Reading side-chain changes in an antibody against a YcaO protein

The target is a YcaO domain-containing protein from Fusobacterium, possibly a single domain of it: MEEQSILNYCIKNFLKNYNTQPRFKASVDSKYIEVELFFSQGDLNPISVGFCSNYNSLNEGYCTAAINAFKNLDSSLLP

The starting antibody Fv, numbered sequentially along each chain, is: VH: QVQLQESGPGLVKPSETLSLTCTVSGGSISSDQWSWVRQPPGKGLEWIGYIRRGGRTNYNPSLKSRLTISVDMSKSQFSLTLSSATAADTAVYYCAREPDRSSSNALDYWGQGTLVTVSS VL: DIVMTQSPLSLPVTPGEPASISCRSSQSDPVLKWFTELAWYLQKPGQSPQLLIYLDSIRYSGVPDRFSGSGSGTDFTLKISRVEAEDVGVYYCMQAIFGLITFGQGTRLEIK

Here is the predicted structure of the unmutated complex.
Amino acid sequence: MEEQSILNYCIKNFLKNYNTQPRFKASVDSKYIEVELFFSQGDLNPISVGFCSNYNSLNEGYCTAAINAFKNLDSSLLP
Amino acid sequence: QVQLQESGPGLVKPSETLSLTCTVSGGSISSDQWSWVRQPPGKGLEWIGYIRRGGRTNYNPSLKSRLTISVDMSKSQFSLTLSSATAADTAVYYCAREPDRSSSNALDYWGQGTLVTVSS
Amino acid sequence: DIVMTQSPLSLPVTPGEPASISCRSSQSDPVLKWFTELAWYLQKPGQSPQLLIYLDSIRYSGVPDRFSGSGSGTDFTLKISRVEAEDVGVYYCMQAIFGLITFGQGTRLEIK
């Protein structure tokens, strides 16, 4: 299953469970991609954080880190 | 109120290192994201890179091989170095802040800018 | 590489008339909209850029309500309902995605 399909599944479940669309803030350094997950725009603190250090493209890396943020928040959000 | 001020040499010789410092006053440097942006004379804005708390950086890919951004928390400063300067690096250099208390990457406070000319 | 394309690049406007500036991202993947933020800046002559709109459509504090931002994904618009003389300058969109920040090439708004 491609990372984008898994991410779409997590986003749909998040919307269903929390009645809001997730927001993401991503950053990168020399070692890993970090994605912070928020309940809404303008929130100060993320509700979860995910990482990816082994990826073939930046897009895949960001998707994987976002999936990991959902997993760290609530693993039932994953397929 | 947070204020940012760029400082450094206005003239840099080709092949030498361009070096600038941004001093943050009227607030704390902790937890915010700090960016450098440049503007060649008469041209548009170009993002250089940022640094976050914990020292994590992200750099414009076109500059990454020559670029270092660092922070000195004790002096409330963050710095830019760009090695092997060329005439294409001539620009007004701005430092800018991403506001804390926001999930946004937008740059709400900007320094006044400082012109750096790369010329013999 | 992501390119932000602004249109028009030059925008002469009679005072009191509306203005509209578009910004288009070269990144079209619909999943990536969740990682995308667009902001708008004005650089008045001789000044540093100032933030107008962030998170696609939210006006920054102190920005007049004649400025509005809209759009999502790849297509974004800044509207000025009634242009005033103080609105002269260069407008930039800025996309933040994947930890990368990309500015559009700018739109110069001038009073005719």

Every structure and binding outcome here is predicted, and none is measured.

The first variant pairs heavy S102N with light F98W. S102, in CDR-H3, grazes the target's G42–L44 loop, while F98, in CDR-L3, packs on target Y62 and hydrogen-bonds to it through its own backbone. Introducing these changes decreases predicted affinity. W98 reaches target L7, Y62, C63 and A66 but loses the hydrogen bond. Touching more is not necessarily fitting better, though either change could be responsible.

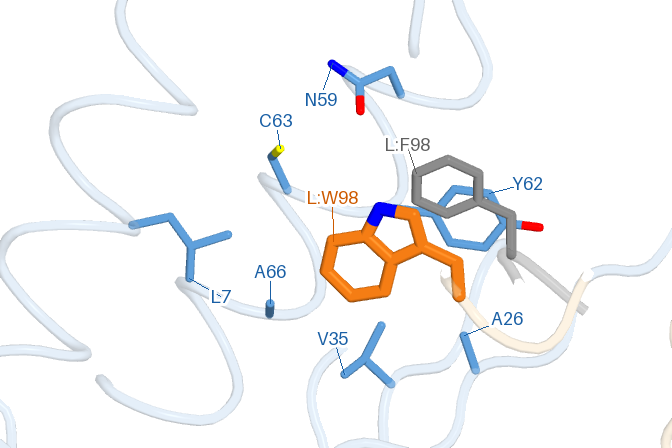
Light F98W near target L7, Y62, C63 and A66, with the old side chain gray, the new one orange and target residues blue. Here and below, any dashes link polar atoms that lie close in one sampled model; a bond that most other predictions lack is treated as absent in the text.

Next come heavy R52Q, heavy S103L and light L55F. R52 forms salt bridges with target E34 and E36, S103 touches target F38 and G42, and L55 rests on target Q41. Given these changes, the model expects greatly diminished binding. No reliable pose emerges, so lost charge pairing and crowding are only possible explanations.

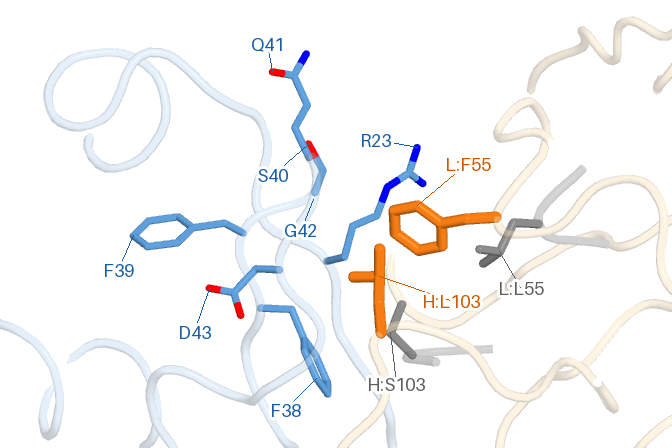
Heavy S103L and light L55F near target R23, F38, Q41 and G42.

Heavy R101M and S104E are tried with light F98I. R101 brushes target G42 and L44, S104 brushes target K25, and F98 lies on target Y62. The model says this combination greatly weakens the interface. It cannot place the antibody confidently, leaving no contacts to explain why.

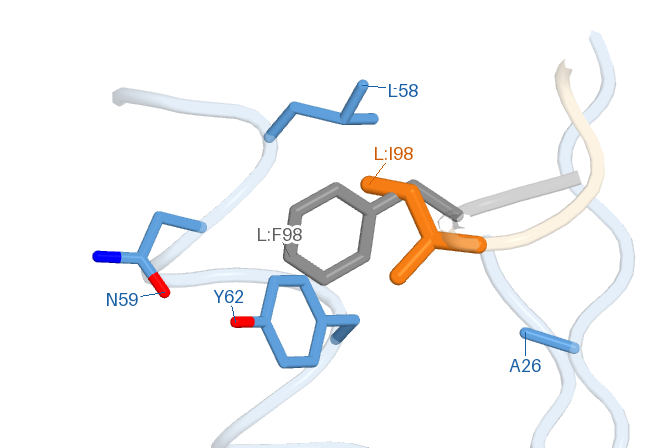
Light F98I near target A26, L58 and Y62.

Another variant combines heavy R52T with light F35Y and L55V. R52 holds the target glutamates, L55 meets target Q41, and F35, in CDR-L1, packs against target L7, F24 and A66. Introducing them sharply decreases predicted affinity. The pose is again uncertain. Losing the arginine's charge or pushing a hydroxyl into a hydrophobic patch could each be costly.

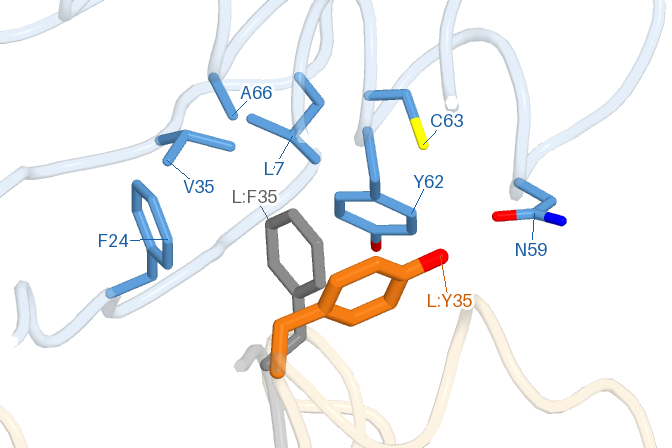
Light F35Y, overlaid on the earlier design's pose, near target L7, F24 and A66.

Light V31I, W34Y and G99Q follow. V31 touches target Q4 and L7, W34 covers target I11, Q21 and F24, and G99 skims target A26 and Y62. Given these changes, expected binding is essentially unaltered, and the starting design remains the current lead. I31 keeps L7, Q99 finds no steady partner, and Y34 packs on target I11, P22 and F24, bonding backbone to backbone with F24. Another aromatic ring seems tolerable there.

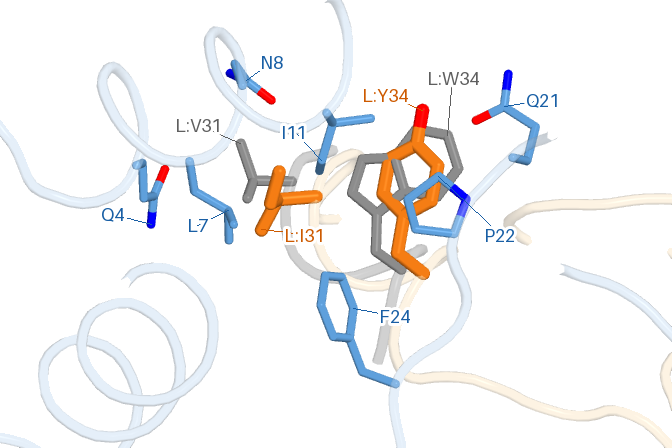
Light W34Y and V31I near target Q4, L7, I11, P22 and F24.

Heavy Q33R is paired with light V31L. Q33, in CDR-H1, only just reaches target K25, while V31 sits on target Q4 and L7. The model says the pair strengthens the interface, and both changes carry forward into the current lead. R33 hydrogen-bonds to target S27 and the backbone of A26, which may outweigh its like charge near K25. L31 packs on Q4. Light T36 and D56 also engage target R23, but they did so in the previous variant without an overall gain.

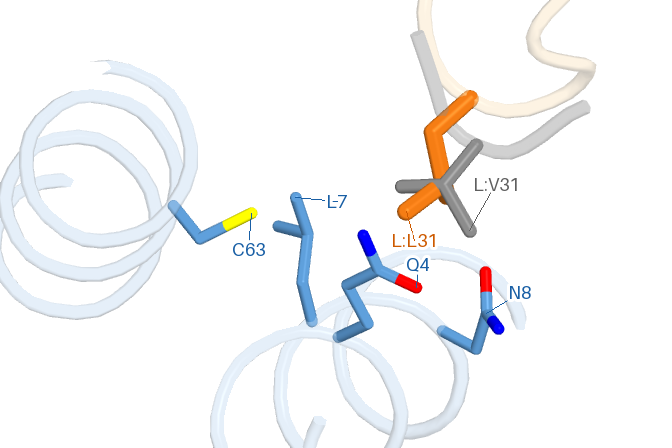
Light V31L near target Q4, L7 and N8.

Heavy S103T now joins light F35D and Y54F. S103 contacts target F38 and G42, F35 packs on target L7, F24, V35 and A66, and the framework residue Y54 grazes target D43. Introducing these changes greatly lowers predicted affinity. With no dependable pose, the aspartate is only a suspect, but burying a charge among hydrophobic residues is usually expensive.

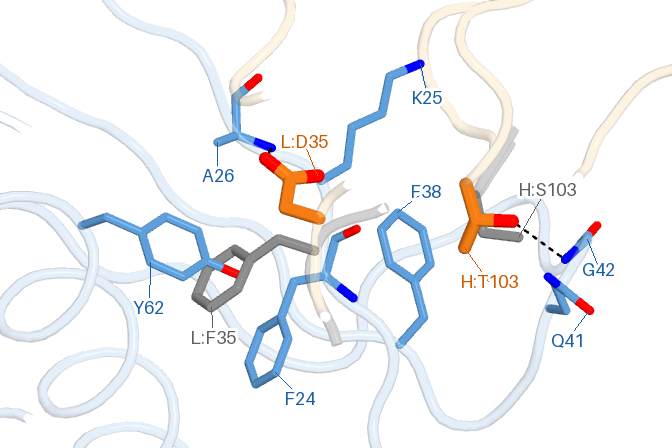
Heavy S103T and light F35D near target F24, F38, G42 and Y62.

The next variant carries heavy R52A, heavy T57N and light W34M. R52 pairs with target E34, T57 brushes target V28 and D29, and W34 spreads over target I11, Q21, P22 and F24. Given this set, the model expects much poorer binding. A52 makes no steady contact, M34 loses P22, and N57 remains peripheral. Heavy R53 picks up E34, apparently without making up for the losses.

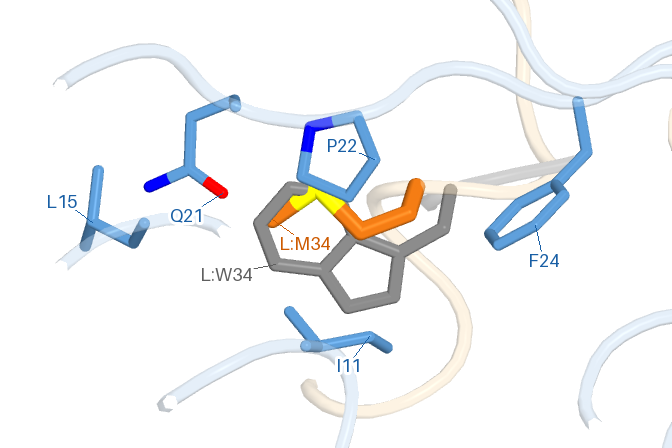
Light W34M near target I11, Q21, P22 and F24.

Light G99A is tested alone, at a glycine that bonds backbone to backbone with target A26. The model says it leaves the interface about as strong, and it is not kept. The new methyl group packs on target S27, while the A26 bond and light F98's bond to target Y62 disappear. Gains and losses seem to cancel.

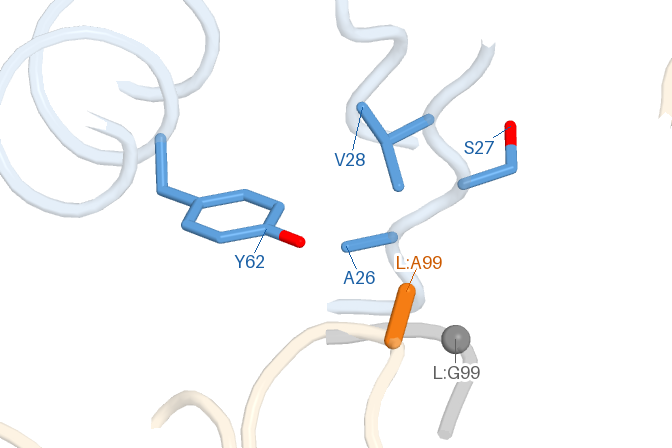
Light G99A near target A26, S27 and V28.

Light F98L, also alone, replaces the ring lying against target Y62. Introducing it increases predicted affinity, and it joins the current lead. L98 gives up the backbone hydrogen bond but packs on target L58 as well as Y62, and light L32 now reaches Y62 too. The smaller, more flexible side chain probably fits this helix better and lets its neighbor settle in.

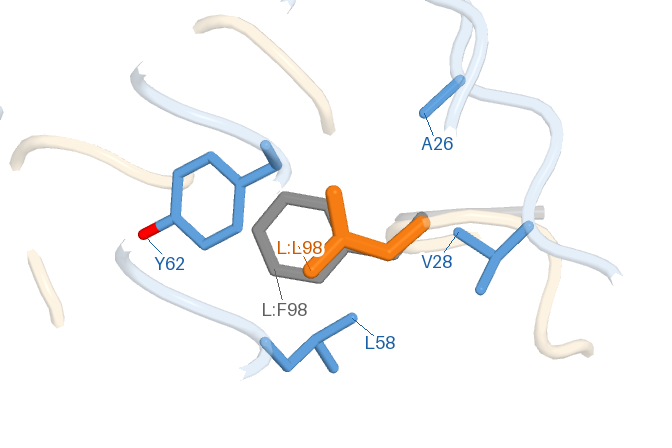
Light F98L near target V28, L58 and Y62.

Light L38F, I58K and G99A come next. L38 has no steady target contact, I58, in CDR-L2, grazes target G42, and G99 now only skims target A26. Given these changes, the model expects improved binding, and all three enter the current lead. K58 forms a salt bridge with target D43, A99 packs on target V28, and F38 stays out of contact. Heavy R101 and S102 gain hydrogen bonds to target N45 and D43, respectively. The new charge pair is an attractive explanation, especially as G99A was neutral earlier, but it is never isolated.

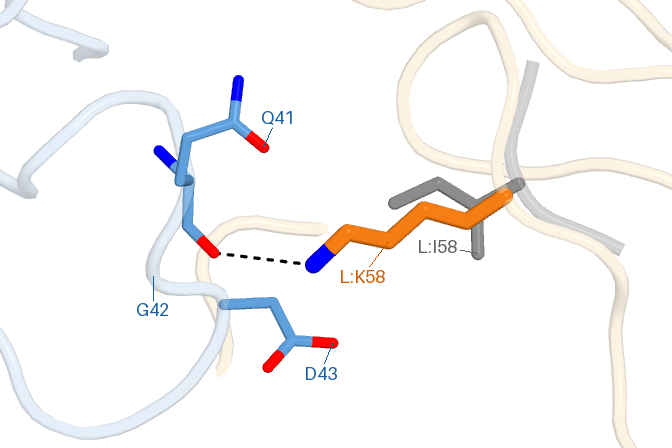
Light I58K near target Q41, G42 and D43.

Heavy Y50V and N58L both alter CDR-H2. Y50 hydrogen-bonds to the backbone of target V28, which N58 merely brushes. The model says they greatly weaken the interface. V50 loses contact and L58 adds little, while heavy R33 lets go of target A26 and CDR-H3 loosens on target D43. Valine has neither tyrosine's reach nor its hydroxyl, which plausibly matters at this exposed backbone.

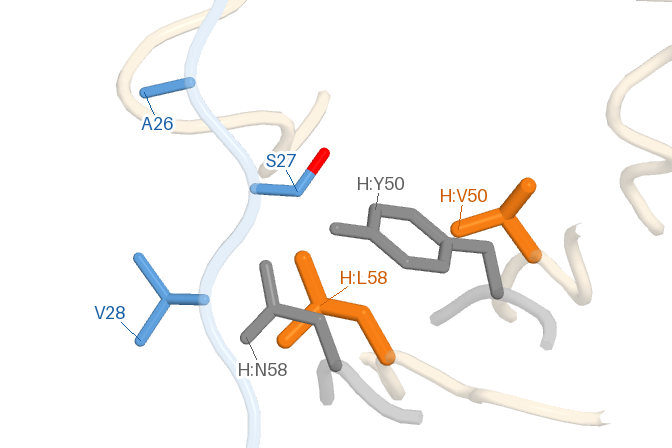
Heavy Y50V and N58L near target A26, S27 and V28.

Heavy N58I and P99W are combined with light F35M. N58 and P99 lightly touch target V28 and K25, respectively, while F35 nestles among target L7, F24, V35, Y62 and A66. Introducing these changes decreases predicted affinity substantially. I58 packs on target S27 and V28 and W99's backbone bonds to K25, but M35 keeps only F24 and Y62. Methionine may fill the patch too poorly, and removing the proline may also reshape CDR-H3.

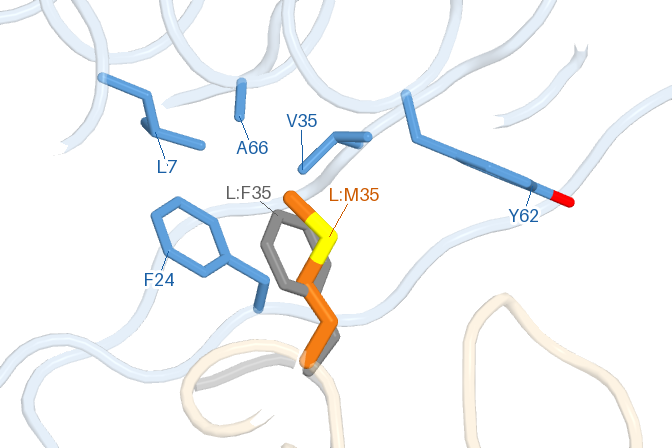
Light F35M near target L7, F24, V35, Y62 and A66.

Light W34L stands alone, replacing a ring that covers target I11, L15, Q21, P22 and F24. Given this change, expected binding is diminished. L34 keeps the backbone bond to F24 but loses L15 and Q21, and heavy S102 and S103 lose contacts with target D43. Since tyrosine seemed tolerable earlier, the site probably favors a broad aromatic face over a merely hydrophobic side chain.

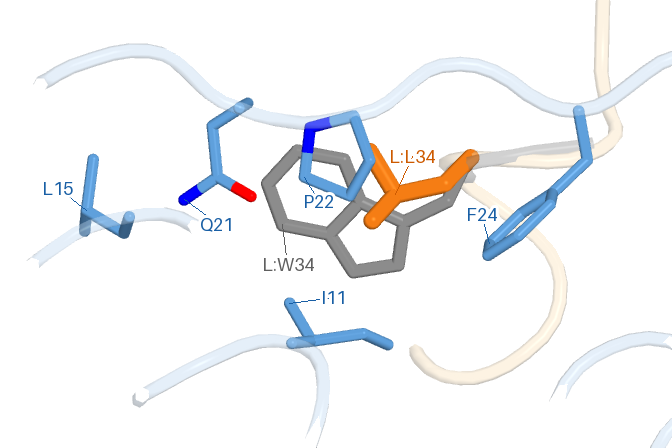
Light W34L near target I11, L15, Q21, P22 and F24.

Heavy R101N accompanies light L31Y and D56Q. R101 hydrogen-bonds to target N45, L31 packs on target Q4 and L7, and D56 forms a salt bridge with target R23. The model says the interface becomes much weaker. N101 only grazes the loop, Y31 trades L7 for target N8, and neutral Q56 loses its partner. Each loss could contribute.

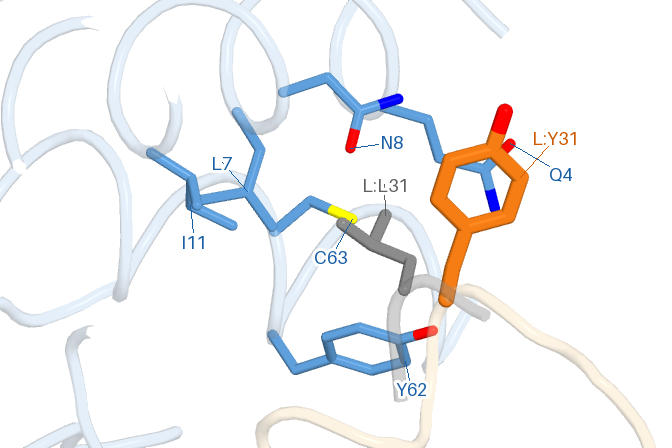
Light L31Y near target Q4, L7 and N8.

Light L31V and L98F restore two starting residues, replacing the leucines on target Q4 and L7 and on target L58 and Y62. Introducing them markedly decreases predicted affinity. V31 loses L7, F98 regains its hydrogen bond to Y62 but loses L58, and light L32 leaves Y62. This agrees with the isolated F98L result, suggesting that packing here is worth more than that bond.

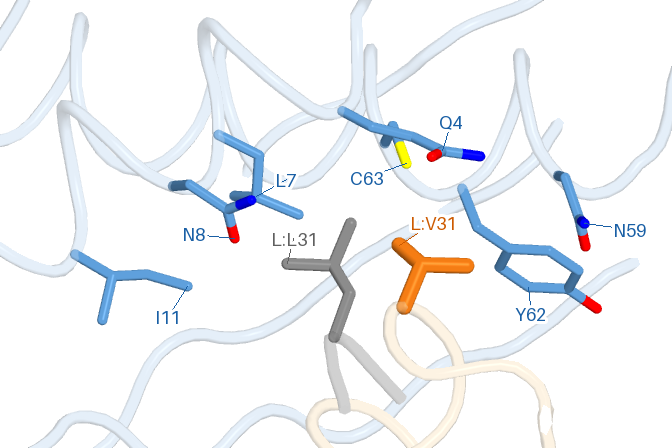
Light L31V near target Q4, L7 and N8.

Heavy S102H is paired with light D29S. S102 hydrogen-bonds to target K25 and the backbone of target D43, while light D29 skims target Q4 and Y62. Given these changes, the model expects greatly diminished binding. H102 packs on D43 without bonding to it, neighboring heavy S103 loses its hold on D43, and light S29 makes no steady contact. Histidine may be too bulky for this close approach, though the light-chain change could also matter.

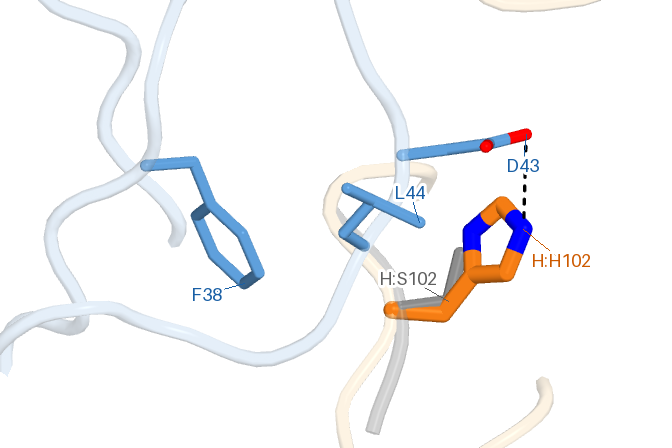
Heavy S102H near target F38, D43 and L44.

The best design overall carries heavy Q33R and light V31L, L38F, I58K, F98L and G99A. It has a confidently modelled interface and is predicted to bind far better than the start. Its sequence is: VH: QVQLQESGPGLVKPSETLSLTCTVSGGSISSDRWSWVRQPPGKGLEWIGYIRRGGRTNYNPSLKSRLTISVDMSKSQFSLTLSSATAADTAVYYCAREPDRSSSNALDYWGQGTLVTVSS VL: DIVMTQSPLSLPVTPGEPASISCRSSQSDPLLKWFTEFAWYLQKPGQSPQLLIYLDSKRYSGVPDRFSGSGSGTDFTLKISRVEAEDVGVYYCMQAILALITFGQGTRLEIK

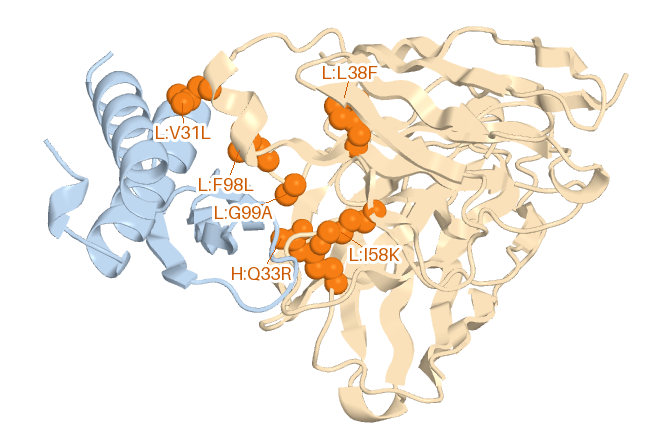
The whole final complex, with the target pale blue, the antibody pale orange and side chains that differ from the start shown as orange spheres.

Against the target's hydrophobic face, the predictions favor well-fitted packing from the light chain: tryptophan at 34 over target I11, L15 and F24, phenylalanine at 35 among target L7, F24 and A66, leucine at 98 against target L58 and Y62, and probably leucine at 31. The preferences for W34 and F98L rest on isolated changes, while the rest come from combinations.

Along the target's strands and loop, the predictions favor complementary charges and hydrogen bonds. Heavy R52, R56 and E98 pair with target E34, D29 and K25, respectively, and light D56 and K58 with target R23 and D43. Heavy R33 and Y50 bond to the target's A26–V28 stretch, heavy R101 reaches target N45, and small serines at heavy 102 and 103 lie close against target D43. The predictions argue against stripping those charges, enlarging those serines, replacing light F35, or trading light W34 for a nonaromatic side chain.